# Side chains at the interface of a minibinder and a halobacterial protein

The target is a DNA-binding protein from Halobacteria, or possibly one domain of it.

Target sequence: MAVEEPTILVVDDEADVTDLYATWLEDSYDVQRAYEGREALDMLDDEVDVVLLDRRMPGLSGDEVLAELRNRELHSRVVMVTAVKPDYDIIDMGFDDYLVKPVSKDDLYTTVGGMLTRVEYDAKMQEYFSLASKKAVLETEKDEDELHRNEQYQELQAEVERLRESVDDSRDDLDSHDDFVGAFRDLD

Starting minibinder: SVKRYKVNYLYAKYVFEYMERRYEVAVARGAPPEVLYQSYVYYMNAREDLIRARREYERALEEAAQ

The two are predicted to dock like this:
């Protein structure tokens, strides 16, 4: 039984960028191209596995495309790929990863591969990974002092911790494995 | 850029910590062998990803310092 190639939709109003990303990915994937937001929405269906989406486009923006994709409850994973530096507004956005241009071929392949692997994960794991991506991006793009003062970031931190701890909630009783767990924390 | 390597490292760290916790809980619960094996595989894969991402980030820092 043949395995279908994953379908990637690349969305960017800069045609050279769209075409470059598509050319890079066509070696491994079935790639579709959209050069504006309305075109992207017309092409979206349950056959699209990953969307690479620029935020700033004339007409219908990438943020609006993302919101509509989530309103349609499509399963597509969305990676924002954009020159727009992340701000705290990304915390409430429904994307799965955020790449700040410029991006390399290796960056795109690594990210798309990760998105496709996440299909196997349960919903709680997928939510955690989305929030972890946002946390990592903000921590790199913002000064530490600014982050500590921002209530939206503080709420993000708390939610990441809450999801991590939710793994523990079904078992408070201790058959302790502290020595075993400690051994795995010695990665350095 | 160095920033992208830092993002990758921080992400890999958070993923590893989550997968480690899941494996710890599975062990503590005495989960069925298949569940234990799968959570161990996820945990070990995340560990390998973290080691690689850290190494790449450290290399990027060294290159930027030259």
């Amino acid at each position: 039984m043949a395995v279908e190639e994953p379908t990637i939709l690349v969305v960017d109003d800069e045609a050279d960028v769209t075409d470059l990303y598509a050319t890079w990915l066509e070696d491994s994937y079935d790639v579709q191209r959209a050069y504006e937001g309305r075109e992207a929405l017309d092409m979206l269906d349950d056959e699209v596995d990953v969307v690479l989406l620029d935020r700033r486009m004339p007409g219908l923006s990438g943020d609006e495309v993302l919101a509509e994709l989530r309103n349609r409850e499509l399963h597509s994973r969305v990676v924002m790929v954009t020159a727009v530096k992340p701000d705290y507004d990304i915390i409430d956005m429904g994307f799965d990863d955020y790449l700040v241009k410029p991006v390399s071929k290796d960056d795109l392949y690594t990210t798309v591969g990760g998105m496709l692997t996440r299909v196997e994960y349960d919903a709680k794991m997928q939510e955690y990974f989305s929030l972890a991506s946002k946390k990592a991006v903000l921590e790199t793009e913002k000064d530490e002092d600014e982050l500590h003062r921002n209530e939206q970031y503080q709420e993000l931190q708390a939610e990441v911790e809450r999801l991590r701890e939710s793994v523990d909630d079904s078992r408070d009783d201790l058959d302790s494995h502290d020595d075993f767990v400690g051994a795995f924390r010695d990665l350095d | 850029s160095v920033k992208r390597y830092k993002v990758n490292y921080l992400y890999a760290k958070y993923v590893f910590e989550y997968m480690e916790r899941r494996y710890e809980v599975a062990v503590a619960r005495g989960a069925p062998p298949e569940v234990l094996y799968q959570s161990y595989v996820y945990y070990m894969n995340a560990r390998e990803d973290l080691i690689r991402a850290r190494r790449e980030y450290e290399r990027a820092l060294e290159e930027a310092a030259q």

All structures and effects of sequence changes described here are inferred from computer predictions, not measured.

## Around the target's Y121 and M125

Does Y42→V leave predicted binding unchanged? No, it falls steeply. Y42, on the binder's second helix, lies against the target's Y121 and M125. With valine there, no reliable bound arrangement emerges. Valine is hydrophobic too, but it is probably too short to cover the surface that the tyrosine ring reaches. The starting design remains the running best.

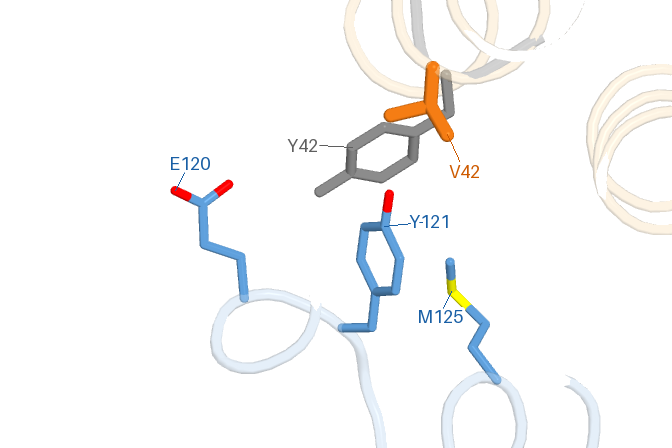
Y42→V overlaid on the earlier pose near the target's E120, Y121 and M125, with the old side chain gray, the new one orange and target residues blue. These views use one predicted model apiece and draw its polar contacts as dashes; only those that persist from model to model count as bonds in the text.

Does M19→S hurt or help modelled binding? It hurts badly, and the variant cannot be placed on the target with confidence. From the binder's first helix, M19 nestles against the target's Y121, M125 and F129. A long, flexible, nonpolar side chain suits such a patch, whereas a small, polar serine would likely leave a gap.

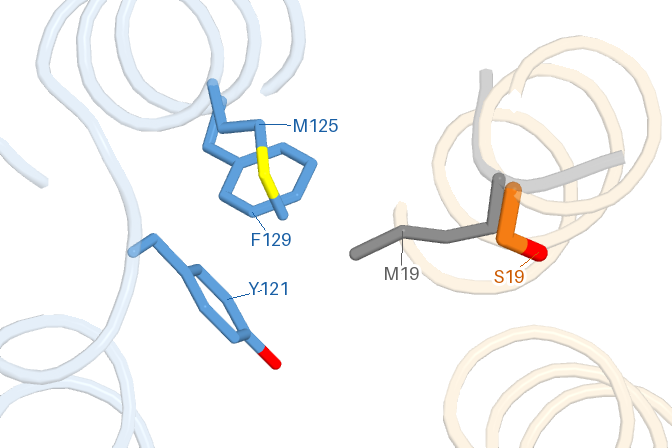
M19→S overlaid on the earlier pose, with the target's Y121, M125 and F129.

## The margins of the interface

How does R29→H compare with the running best in predicted affinity? It falls far short, with no dependable pose. R29, late in the binder's first helix, only grazes the target's V167, S170 and R171. Histidine is shorter and mostly uncharged, but such faint contacts do not explain so large a loss.

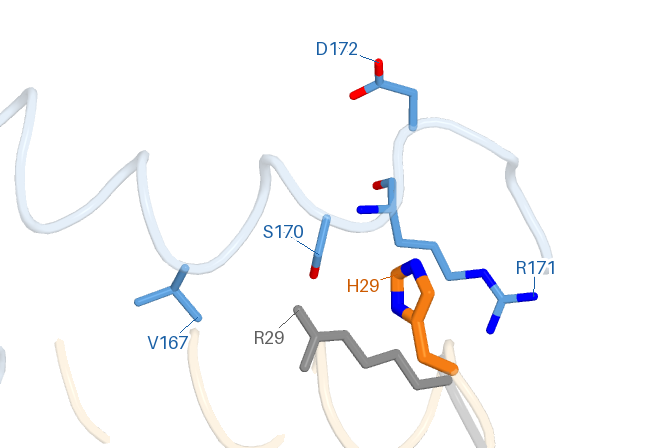
R29→H overlaid on the earlier pose, with the target's V167, S170, R171 and D172.

Does K3→E undermine what the running best does well? Yes, predicted binding drops sharply and the pose becomes uncertain. Near the start of the first helix, the binder's K3 rests on the target's T140 and forms a salt bridge with E141. Reversing the charge would plausibly turn that attraction into repulsion.

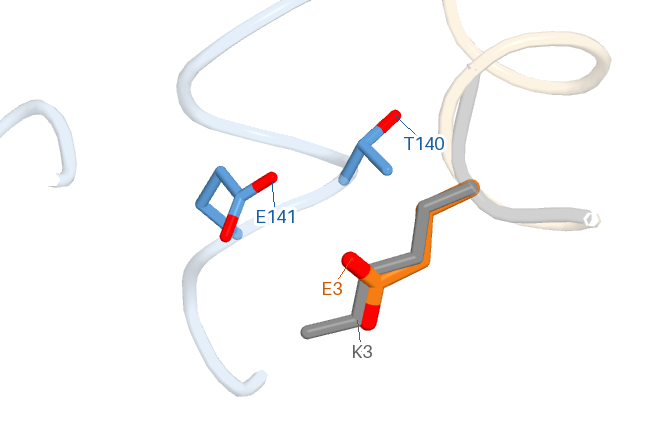
K3→E overlaid on the earlier pose, with the target's T140 and E141.

Would passing over M44→V mean missing a better binder? No, it is predicted to bind far worse, and no convincing complex forms. M44, on the binder's second helix, has no consistent contact with the target, so the interface offers no explanation. Valine's branched side chain may suit the helix less well. The starting pose may also be so fragile that even indirect changes upset it, which is a reason to read each large loss cautiously.

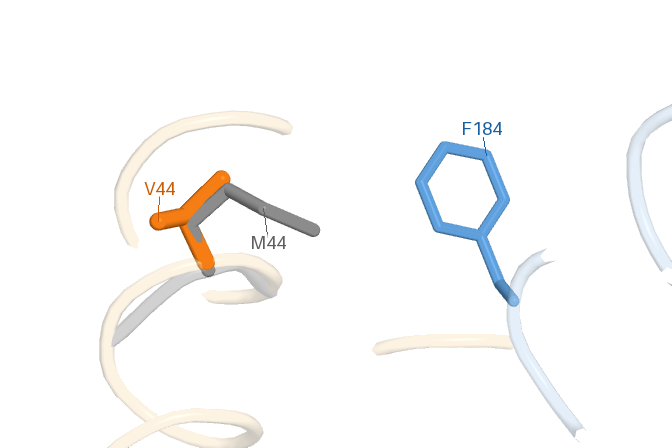
M44→V overlaid on the earlier pose, with the target's F184.

Is computed binding the same after K6→M? No, it is much weaker, with no trustworthy placement of the binder. K6, on the first helix, just brushes the target's E139 and T140. Methionine keeps much of lysine's length but has no charge, so a loose attraction to E139 may be lost.

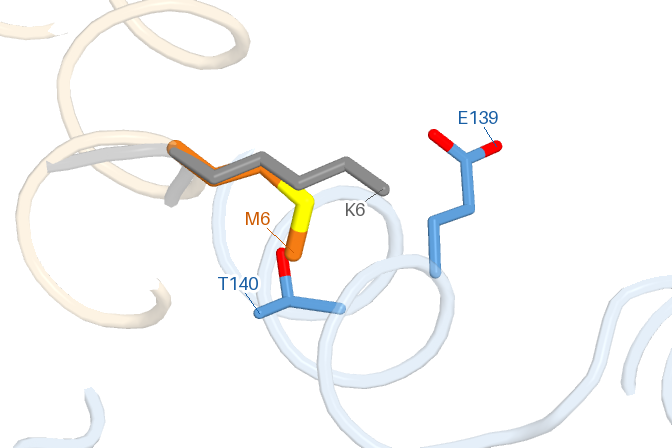
K6→M overlaid on the earlier pose, with the target's E139 and T140.

## The aromatic core

Is Y18→R expected to help or hurt binding? It hurts greatly, leaving the pose unresolved. Y18, midway along the binder's first helix, sits among the target's M125, Y128, F129, R164 and V167. A broad ring fits these mostly nonpolar neighbours, while arginine would bring a positive charge among them, close to the target's own R164.

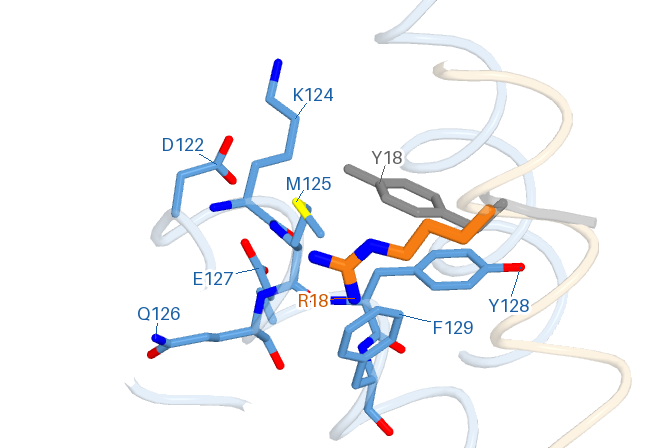
Y18→R overlaid on the earlier pose, with target residues including M125, Y128 and F129.

How does the modelled affinity of Y18→Q measure up to the running best? It is far lower, again without a credible pose. Glutamine is neutral, so charge alone cannot account for both results at this position. The shared loss is the ring, which suggests that aromatic packing against the target's M125, Y128 and F129 is what matters.

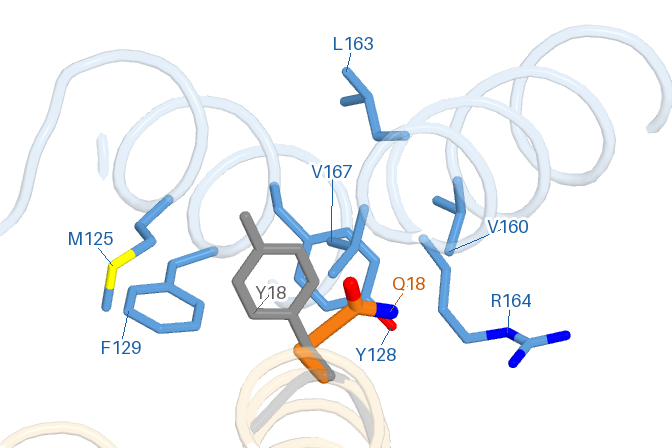
Y18→Q overlaid on the earlier pose, with target residues including M125, Y128, F129, R164 and V167.

Does Y42→N erode the running best's predicted hold on the target? Yes, severely, and no clear binding mode remains. Asparagine can form hydrogen bonds, as tyrosine can, but offers little surface to the target's Y121 and M125. Since polar asparagine and nonpolar valine both fare poorly, the binder probably needs the ring's size and reach here.

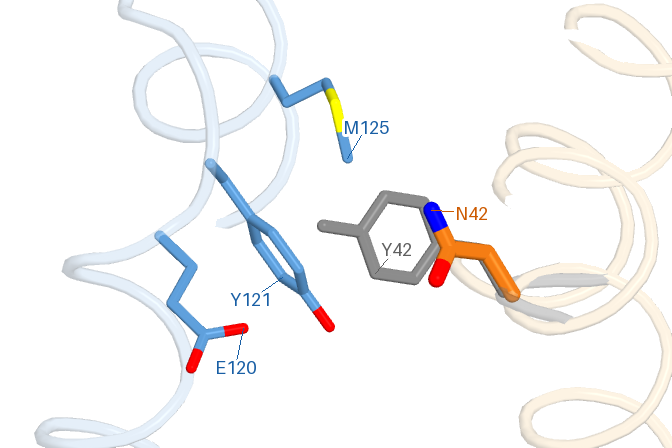
Y42→N overlaid on the earlier pose, with the target's E120, Y121 and M125.

## The start of the binder's first helix

Would a stronger binder be lost by setting R4→V aside? No, predicted binding declines steeply and the binder finds no settled position. In the starting design, R4 makes only glancing contact with the target's D107. Valine gives up both length and positive charge beside that acidic residue, though the contact seems too slight to explain the whole effect.

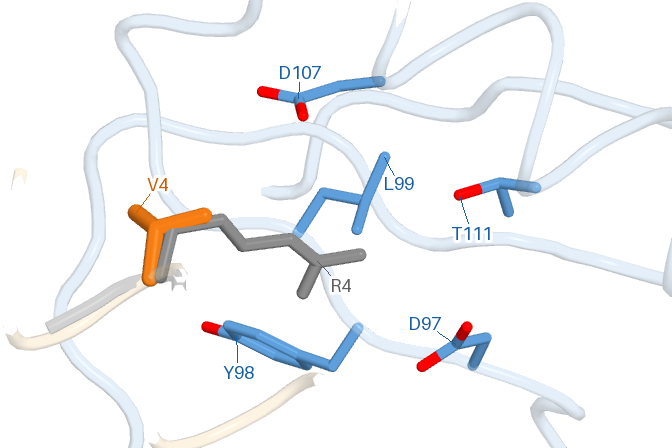
R4→V overlaid on the earlier pose, with the target's D97, Y98, L99, D107 and T111.

Does predicted binding hold steady with K6→A? No, it drops a long way, and the pose is again in doubt. Alanine favors helices but would hardly reach the target's E139 and T140. Like methionine, it removes the lysine's charge, a possible common cause that such light contacts cannot confirm. The running best is still the starting design.

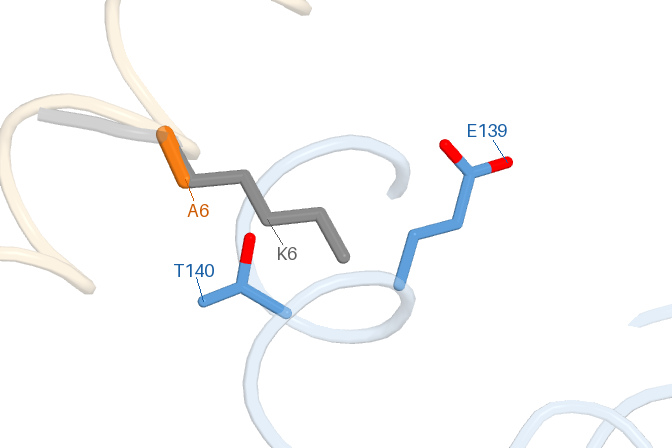
K6→A overlaid on the earlier pose, with the target's E139 and T140.

## The binder's loop and the helix leading into it

Does P32→S hurt or help the computed interaction? It helps, and the variant becomes the running best. Position 32 lies in the loop between the binder's helices, where neither proline nor serine keeps contact with the target. Farther away, the binder's Y11 gains packing against the target's F129. A more flexible loop may let the helices settle better, but any such effect is indirect.

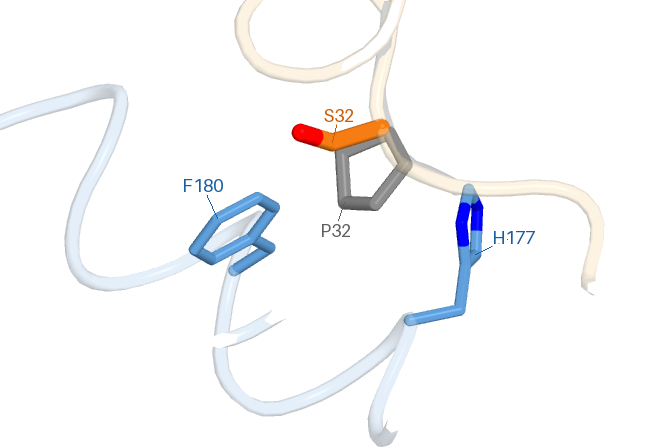
P32→S with the earlier binder overlaid on the new pose, near the target's H177 and F180.

Where does V25→T stand against the new running best in predicted affinity? It stands far below, with no secure pose. V25, on the binder's first helix, presses against the target's V167 and D168. Threonine has almost the same shape but replaces a methyl with a hydroxyl, so the result suggests that this contact needs to be nonpolar.

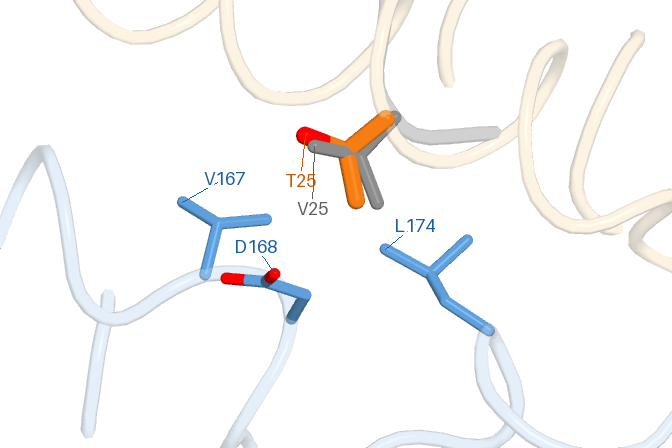
V25→T overlaid on the earlier pose, with the target's V167, D168 and L174.

Does S32→V undercut the running best? Yes, modelled binding is much poorer and the complex is no longer well defined. The binder's S32 has no lasting target contact to lose. Proline and valine are both nonpolar and both restrict the backbone, so the loop may prefer a small, polar, adaptable residue. Serine stays.

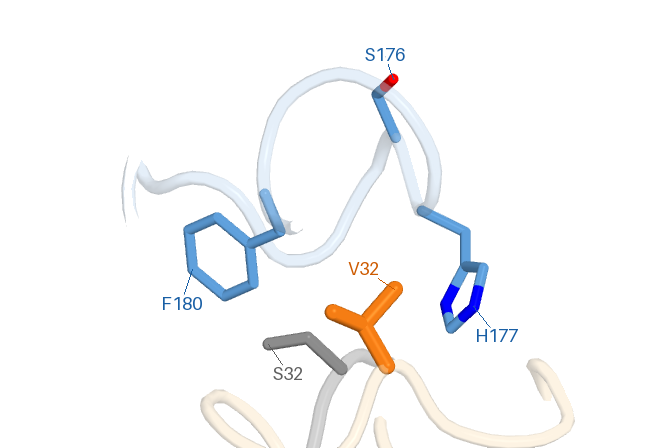
S32→V overlaid on the earlier pose, with the target's S176, H177 and F180.

## Along the binder's first helix

Would skipping R4→K mean overlooking a better binder? No, its predicted binding is far worse. In the running best, the binder's R4 now forms a salt bridge with the target's D97 and lies against L99. Lysine pairs with D107 instead, and the pose shifts. The binder's Y11 loses the target's F129 and its V35 loses L174, although K3 also moves away from the target's like-charged K85. Taken with the valine result, this suggests that the site calls for arginine's reach and flat guanidinium group as well as its charge.

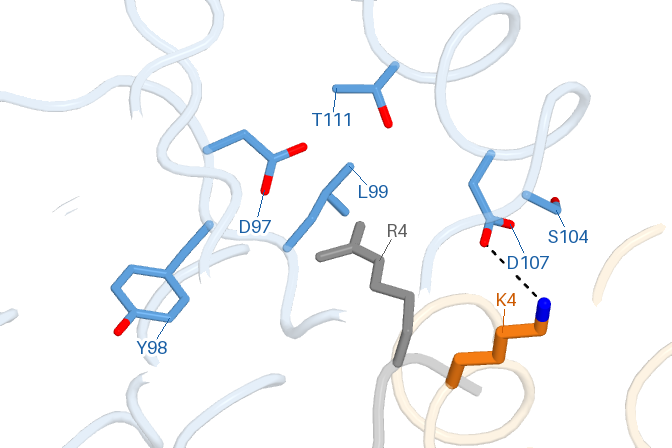
R4→K with target residues including D97, L99 and D107.

Does L10→A leave expected binding as it is? No, it falls markedly. The binder's L10 rests on the target's A136, while alanine makes no stable contact. The binder shifts, its Y14 no longer packing against the target's E139, nor its R29 against D168. Because A136 is so small, the binder probably has to supply the bulk at this spot.

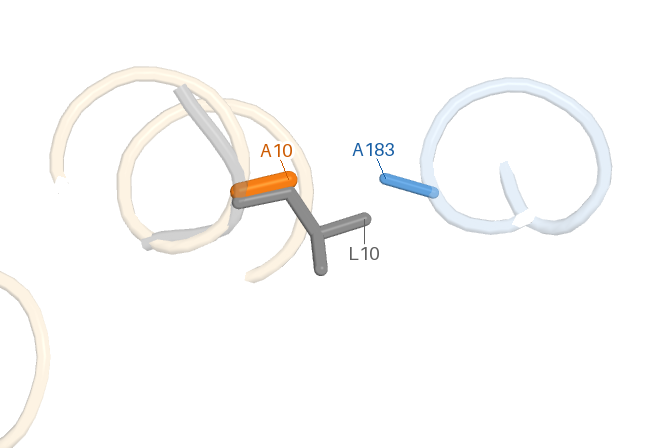
L10→A with the earlier binder overlaid on the new pose, showing the target's A183.

## Beside the target's L174

Is V35→E predicted to hurt or help binding? It helps, and is carried forward. V35, early in the binder's second helix, leans on the target's L174, and glutamate keeps that contact, presumably through its methylene groups. However, its charge lies close to the target's acidic D175, and the binder's R29 loses both its packing on the target's D168 and a hydrogen bond to that residue's backbone. These contacts do not explain the gain. One possibility is that glutamate steadies the start of the helix, where negative charge is generally favorable.

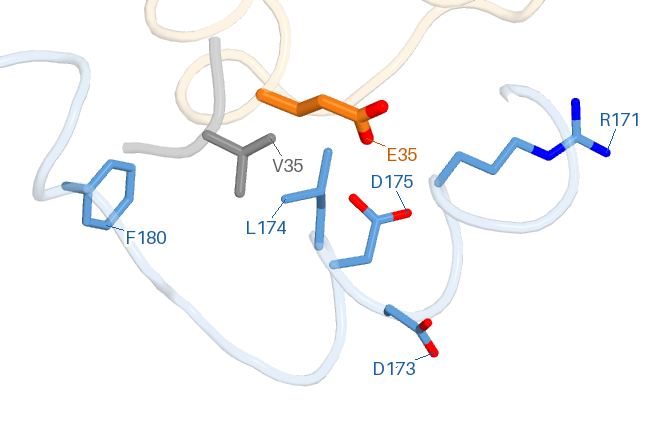
V35→E with the target's R171, D173, L174, D175 and F180.

## What the target asks of a binder

The best design overall carries P32→S/V35→E. It is predicted to bind far better than the starting design, with a confidently modelled interface.

Final minibinder: SVKRYKVNYLYAKYVFEYMERRYEVAVARGASPEELYQSYVYYMNAREDLIRARREYERALEEAAQ

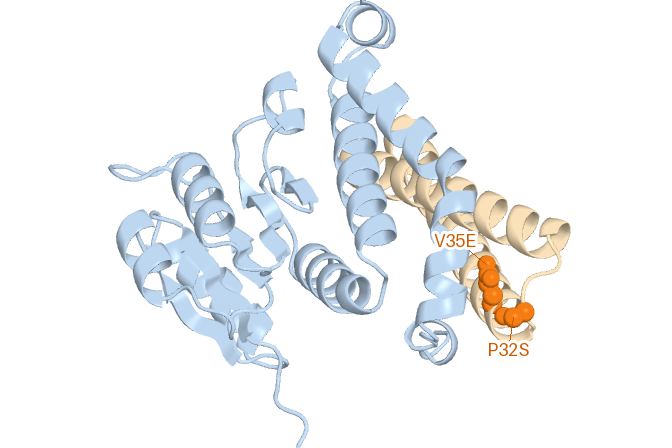
The final complex, with the target pale blue, the binder pale orange and the side chains changed from the start as orange spheres.

The predictions favor large hydrophobic side chains over the target's Y121, M125, Y128 and F129, supplied by the binder's Y18, M19 and Y42. On either side, they favor leucine at binder position 10 against the target's A136, and nonpolar valine at 25 against V167. The binder's V7, Y11, Y14 and V15 also line the interface, with Y11 hydrogen bonding to the target's R118 and Y14 to Y128, K135 and E139. Those positions were not varied, so their importance rests on the modelled structure alone.

At the start of the first helix, the predictions favor positive residues: K3 for the target's E141, arginine in particular at position 4 for D97, and K6 beside T140. Around the binder's loop they favor keeping R29 and using serine at 32 and glutamate at 35, although direct contacts explain these preferences poorly.

The changes to avoid, according to the predictions, are shrinking the core side chains or making them polar, removing or reversing those positive charges, and putting valine at 32 or 44. Even substitutions as mild as R4→K and V25→T carry a large predicted cost against this target.